The site on the HTH-type transcriptional regulator Xre, from Paenibacillaceae, posed a problem of mixed chemistry. Its largely helical surface set arginines beside glutamates, with only a few hydrophobic side chains among them, so a binder had to accommodate both kinds of charge while finding some nonpolar surface to cover. The binder here was a nanobody. Every structure and binding effect described below was predicted by computation, and none was measured.

Target sequence: MTMGDRLRELRLRKSLSQEDVAKQIGITRSAYSHYEINNRQPVYETLKKLAVLFQVSLDYIIGGEPSKPETPVTPEAIEIIRILNSMDQDKRKQSIDRMMAVIRQAD

Starting nanobody: EVQLAESGGGLVEPGGSLRLSCAASGRTFSNYDMGWGRQAPGKQRELVATIITSGKTYYVDSVKGRFTISRDNAKNTVYLQMNSLKPEDTAVYYCNARGSTIEEADDSSWGQGTQVTVSS

In silico complex, binder last:
Amino acid sequence: MTMGDRLRELRLRKSLSQEDVAKQIGITRSAYSHYEINNRQPVYETLKKLAVLFQVSLDYIIGGEPSKPETPVTPEAIEIIRILNSMDQDKRKQSIDRMMAVIRQAD
Amino acid sequence: EVQLAESGGGLVEPGGSLRLSCAASGRTFSNYDMGWGRQAPGKQRELVATIITSGKTYYVDSVKGRFTISRDNAKNTVYLQMNSLKPEDTAVYYCNARGSTIEEADDSSWGQGTQVTVSS
């Protein structure tokens, strides 16, 4: 359907109010509501933030590929990936091994 | 601007049921996504259930299968049927209306709230 319909669906599936989404991506609730009704189009930077928040690809938000599942990715996970990708391969592997050991102990 | 009046709250034992109602006035009700949020003491308000203009419904995971939201556009009323109530459901419940048209997109209203207490 429309991009606004996808944004509304994604938000409601996460049980977020429009105020919650707007606060998390740094815009007003009014601005966000106009994206959901397709009265305004978000700029590219806002779309990236929405993709991160809703844990979907930009292509899904823009193109509406409803059968293309995405692995949920939090903002924290994206930052971790960015840091790991800046490391050389050996250091990245060591860091991942240590992180996995800590995570497995926590649960 | 839409005005909201909640009713139906009260004290109920665990496992009991309540039906909340929210009467809306001031604008065309059928153009609004309607919902219920709740706020327990010391916690942030959470969106619990939403019924959008098409009639599609959404629920937070903790109430799925127990709560049912519905709307009657002829009566400008939204309902929340709450079954199998738990002490964790104790909160002030707020009705919410959010405009879905260009003329109403800036409208966002929460009601005054109705207390629901689930206690033995």

Residues are numbered sequentially along each chain, without an antibody numbering scheme. In the starting model, D33 of the binder's CDR1 paired with target R8, while T50, K56 and Y58 of CDR2 faced target E9, L12 and R13. Framework residues L47 and V60 rested on target S15, and CDR3 reached target Q18, E19 and the stretch from R29 to N39. Each mutant was made from the best nanobody so far, called the template, and compared with it.

The first mutant, R98E in CDR3, ranked far better than the starting design. Arginine had packed against target Q18 and hydrogen-bonded to it, but had also held a positive charge near target R29. Glutamate still lay against Q18, now bonding to its backbone, and formed a salt bridge with target R11. The charge reversal probably exchanged a repulsion for an attraction, and this mutant became the template.

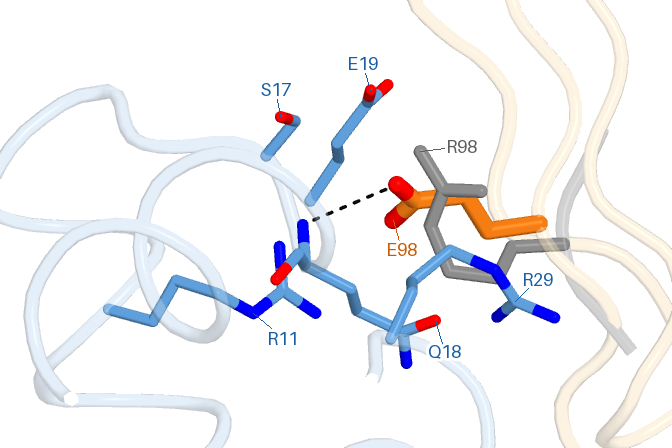
R98E with target R11, Q18 and R29, showing the old side chain in gray, the new one in orange and target residues in blue. Dashes in these pictures mark polar contacts in a single prediction; the discussion ignores those that don't recur across predictions.

At the same position, E98F was predicted to be very harmful. Phenylalanine could supply neither the salt bridge to target R11 nor the hydrogen bond to the Q18 backbone, and the model gave no reliable placement for the mutant. Merely removing the original positive charge was apparently not enough, and the carboxylate itself seemed to matter.

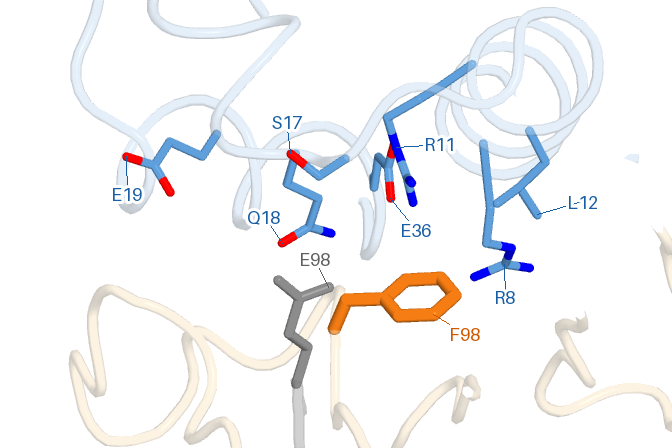
E98F with target R11, Q18 and neighboring residues.

The CDR3 pair I102Y+A105L ranked far worse. Isoleucine had rested on target I37, whereas tyrosine only grazed I37 and N39. Leucine touched more of the target helix than alanine had, spanning S33, H34 and I37, but the backbone hydrogen bond to S33 disappeared, as did the bond from binder D106 to target H34. Added bulk may have displaced the loop, although neither substitution was tested alone.

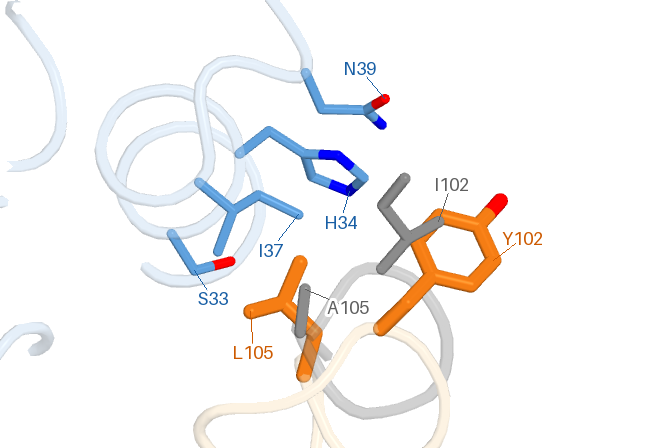
I102Y+A105L with target S33, H34, I37 and N39.

I52R+S108I, which altered CDR2 and CDR3, gave a poorer predicted binder. Binder I52 had packed against target R8. Arginine kept that contact, reached L12 and formed a salt bridge with E9, but also put like charge beside R8. At position 108, isoleucine lost serine's contact with target R29. Elsewhere, binder G99 gained a backbone hydrogen bond to R8, while binder E98 and D106 lost their bonds to Q18 and R29, and E98 lay near target E36. The new salt bridge apparently did not cover these costs.

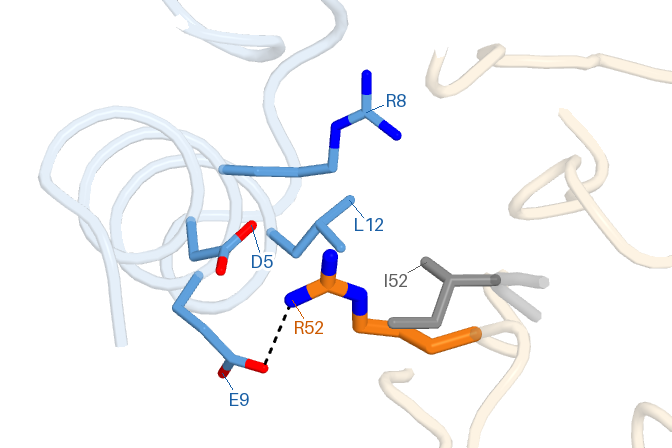
I52R with target D5, R8, E9 and L12.

On its own, S108E ranked worse than the template. Glutamate preserved serine's packing against target R29 and added a salt bridge to it, but also came close to target E19. Repulsion from that neighboring acid probably outweighed the attraction, a common hazard where opposite charges sit side by side.

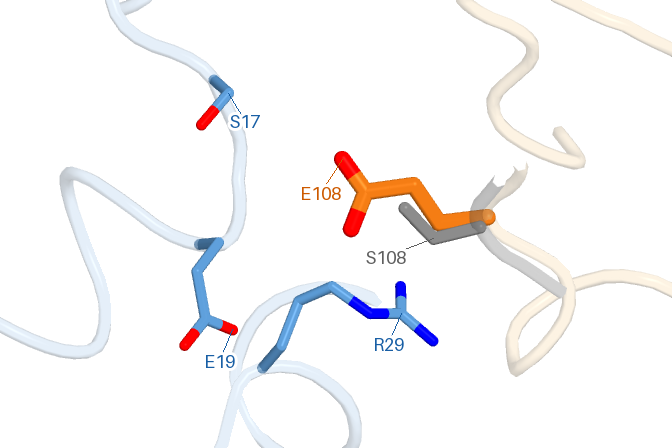
S108E with target S17, E19 and R29.

The mutant I52F was predicted to bind much worse. Phenylalanine covered target L12 as well as R8, but nearby contacts shifted. Binder Y58 traded its hydrogen bond to target E9 for one to the R13 backbone, and binder L47 moved its packing from target S15 to S17 while gaining a backbone bond to S15. The ring may have fitted only by disturbing its neighbors.

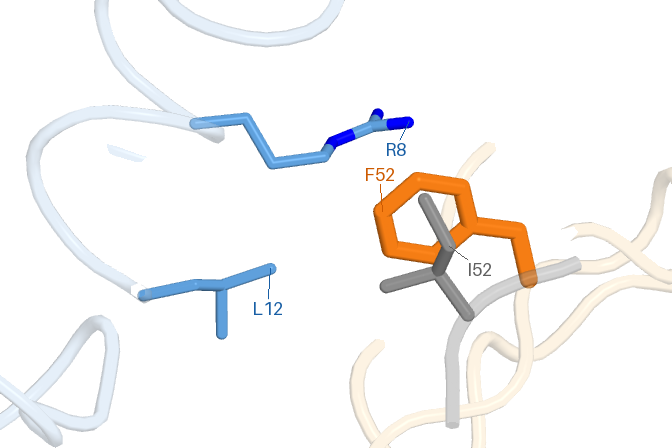
I52F with target R8 and L12.

Y58V, also in CDR2, ranked far worse. Tyrosine had lain across target E9, L12 and R13 and hydrogen-bonded to E9, whereas valine reached only L12. Binder V60 also lost touch with target S15. A new hydrogen bond from binder S108 to target R29 did not appear to compensate for the smaller footprint.

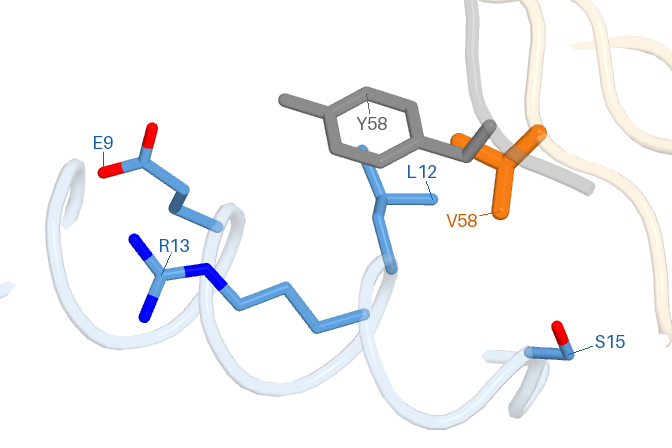
Y58V with target E9, L12, R13 and S15.

Combining substitutions in CDR2 and CDR3, I52K+T101S was predicted to be strongly harmful. In the template, I52 lay against target R8 and T101 scarcely met target I37, but the mutant had no dependable bound structure. Placing lysine beside R8 was a plausible cause, though it could not be separated from the change at 101.

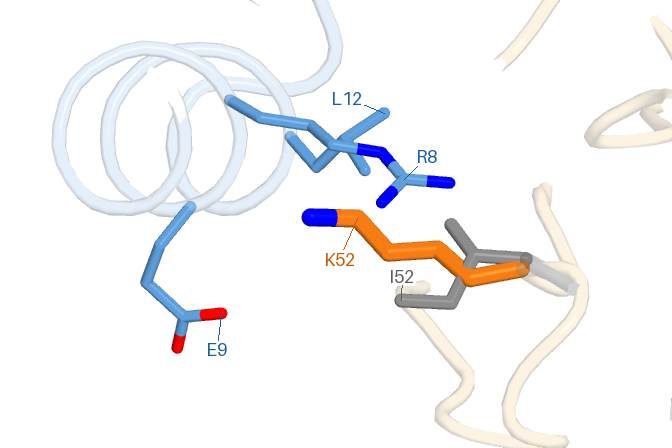
I52K laid onto the earlier design's pose, with target R8, E9 and L12.

D33A+A105K made a much poorer predicted binder. One substitution removed the acid that had paired with target R8. The other put a long, charged side chain where alanine had sat against target H34, its backbone bonded to R29 and S33. Either could have done the damage, and the modelled complex was too uncertain to distinguish them.

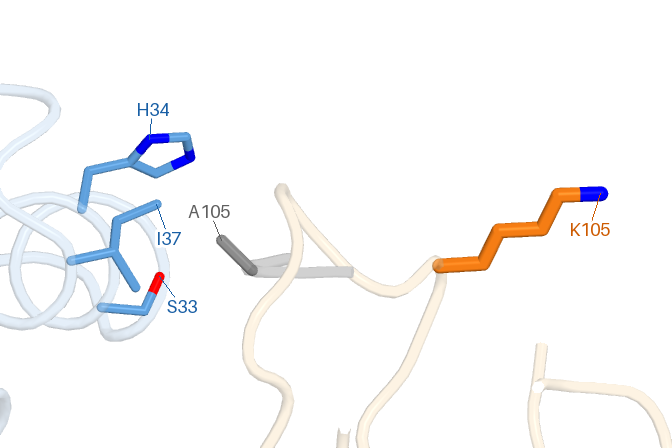
A105K laid onto the earlier design's pose, with target S33, H34 and I37.

With Y58L, the nanobody ranked far worse than the template. Leucine, though longer than valine, likewise touched only target L12 and gave up tyrosine's contacts with E9 and R13. Hydrophobic character alone seemed unable to replace a broad ring bearing a hydroxyl group.

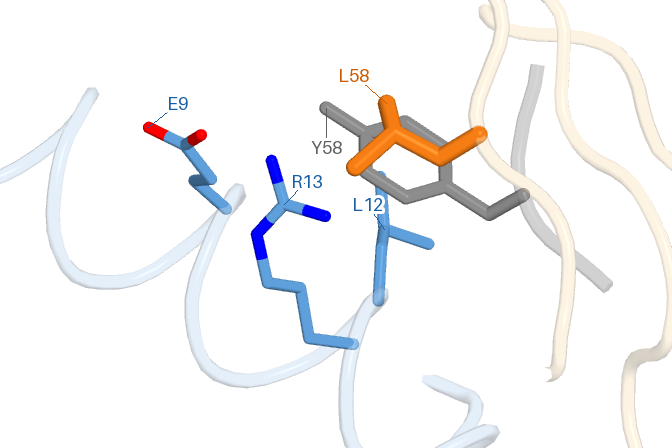
Y58L with target E9, L12 and R13.

I52G was predicted to bind far worse. Glycine removed the side chain that had packed against target R8, and no trustworthy binding geometry emerged. Lost packing and a more flexible CDR2 were both reasonable explanations. Together with I52F, the result suggested that this position tolerated only a limited range of sizes.

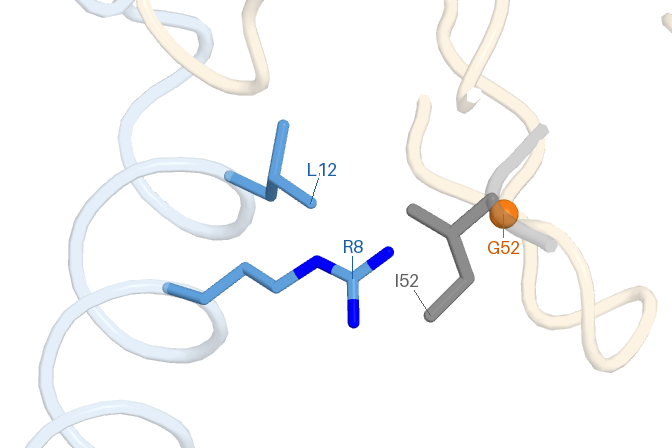
I52G laid onto the earlier design's pose, with target R8 and L12.

The CDR2 pair T50D+K56E ranked far worse. T50 had contacted target L12, and K56 had formed a salt bridge with target E9 despite lying near R13. The mutant could not be placed with confidence, but in the old geometry it would have set one acid against a leucine and another beside a glutamate. Relief from the like charge of R13 was presumably worth less than these penalties.

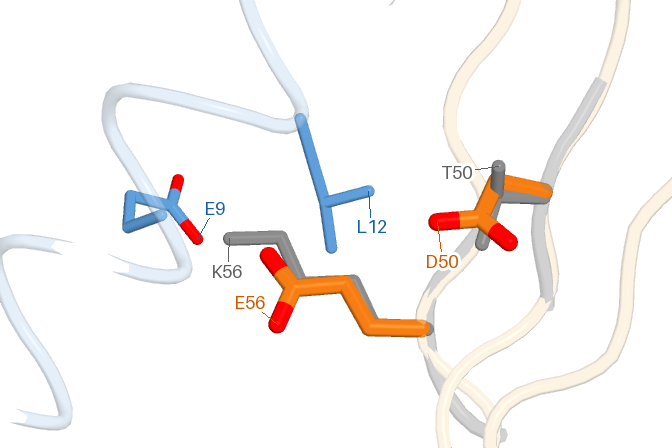
T50D+K56E laid onto the earlier design's pose, with target E9 and L12.

T50I+Y58I was a far poorer predicted binder. Isoleucine might in principle have suited target L12, which both original residues touched, but the model settled on no convincing complex. Losing tyrosine's contacts with target E9 and R13 could have sufficed, given the earlier mutants at 58, so the effect of T50I remained unknown.

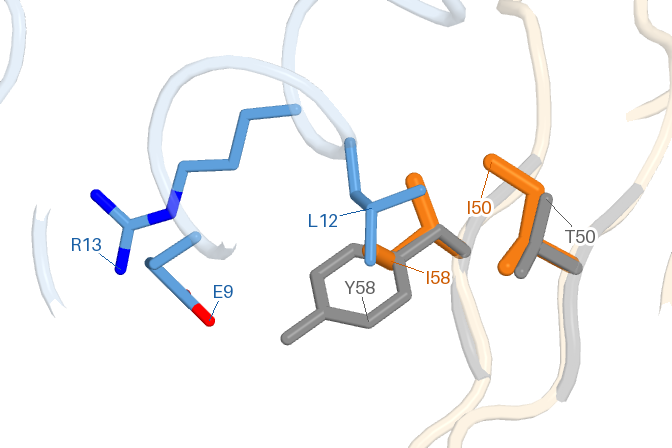
T50I+Y58I laid onto the earlier design's pose, with target E9, L12 and R13.

The combination I52L+S108E ranked worse. Leucine kept the contact with target R8 and added L12, while binder Y58 lost its hydrogen bond to target E9. Glutamate at 108 again paired with target R29 at the price of approaching E19. Since S108E alone had also ranked worse, leucine offered no rescue, but could not itself be blamed.

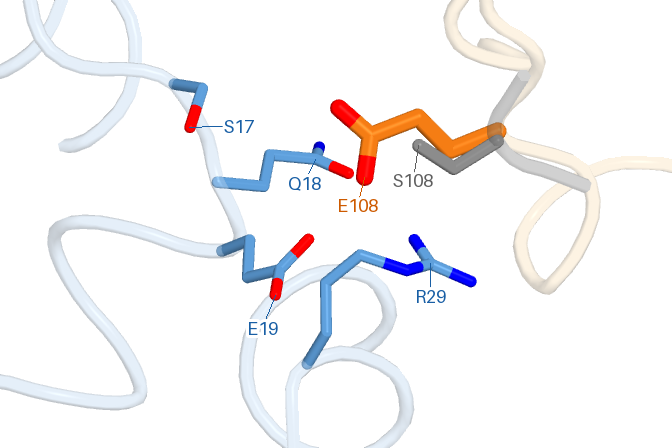
S108E with target S17, Q18, E19 and R29.

Y58A was predicted to be highly harmful. Of tyrosine's contacts, alanine retained only target L12. Binder L47 slid from target S15 to S17, and binder D33 gained a salt bridge with target R11 while nearing the like charge of target E36. Three different aliphatic replacements had each lost E9 and R13, which pointed to the value of tyrosine's reach.

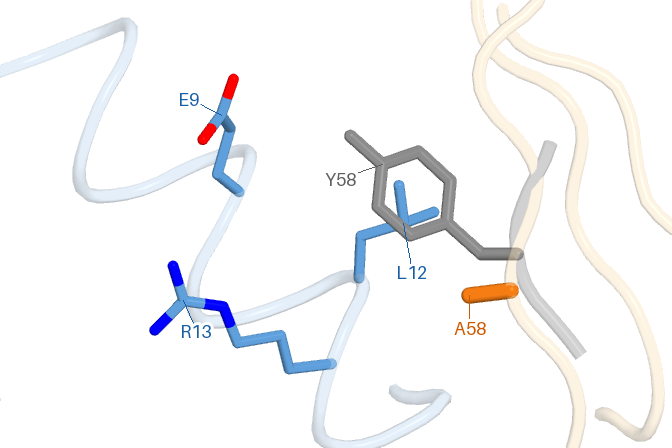
Y58A with target E9, L12 and R13.

The CDR3 pair S100A+I102K ranked better. Position 100 only brushed target R8 and I37, whether serine or alanine. At 102, isoleucine's packing against target I37 gave way to lysine's against N39. A flexible, polar side chain may have suited that loop residue, but the contacts did not clearly explain the gain, and neither substitution was isolated. Both joined R98E in the template.

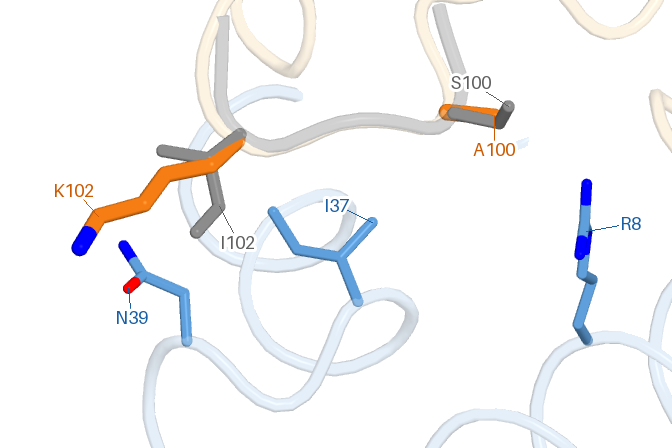
S100A+I102K with target R8, I37 and N39.

Against this template, D33K+S108I was predicted to bind much worse. Lysine replaced the acid paired with target R8, and isoleucine replaced the serine resting on target R29. No reliable complex was obtained. Repulsion from R8 was a likely contributor, although S108I had also appeared in an earlier mutant that ranked worse.

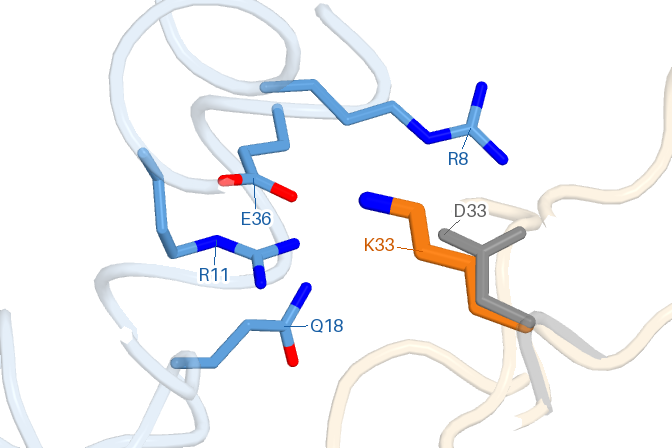
D33K laid onto the earlier design's pose, with target R8, R11, Q18 and E36.

D106W in CDR3 was predicted to be harmless, ranking about level with the template. Tryptophan kept the backbone hydrogen bond to target R29 but lost aspartate's bonds to S30 and H34, and binder A105 no longer packed against H34. Those polar bonds may have contributed little net energy, as often happens where water competes for them. With no gain, the substitution was not carried forward.

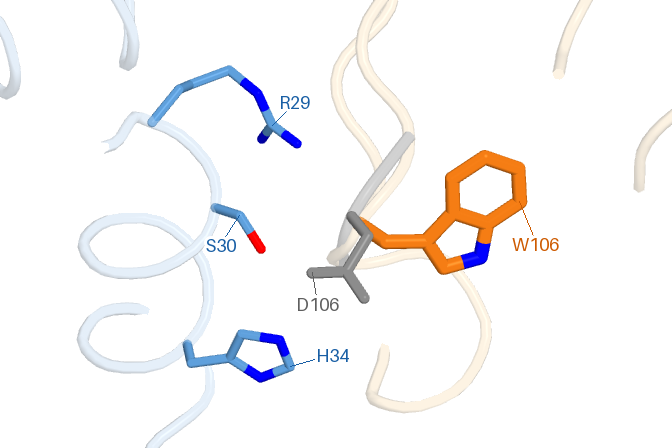
D106W with target R29, S30 and H34.

The best design overall was R98E+S100A+I102K, which ranked far better than the starting nanobody and had a confidently predicted interface.

Final nanobody: EVQLAESGGGLVEPGGSLRLSCAASGRTFSNYDMGWGRQAPGKQRELVATIITSGKTYYVDSVKGRFTISRDNAKNTVYLQMNSLKPEDTAVYYCNAEGATKEEADDSSWGQGTQVTVSS

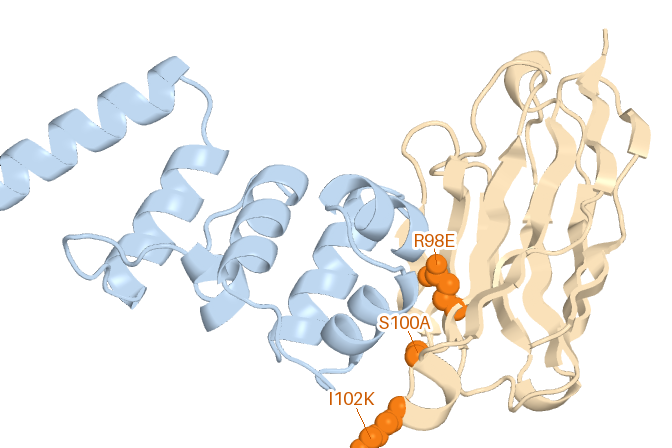
The whole final complex, with the target in pale blue, the binder in pale orange and the side chains changed by R98E+S100A+I102K as orange spheres.

Taken together, the predictions favored charges matched to their whole neighborhood. The clearest case was glutamate at binder position 98, which met target R11 and the Q18 backbone. They also favored keeping D33 opposite target R8, T50 against L12 and K56 opposite E9, though that evidence came only from double mutants. Along the same target helix, they preferred tyrosine at 58 to span E9, L12 and R13, and a medium-sized aliphatic residue, isoleucine, at 52.

In the rest of CDR3, the predictions favored A100 and K102 as a pair, serine at 108, and probably a small residue at 105 that let the backbone bond to target R29 and S33. Position 106 tolerated tryptophan as well as aspartate. The changes to avoid were arginine or phenylalanine at 98, aliphatic residues at 58, glycine, phenylalanine and probably positive charge at 52, and glutamate at 108, where a salt bridge to target R29 came with the like charge of E19.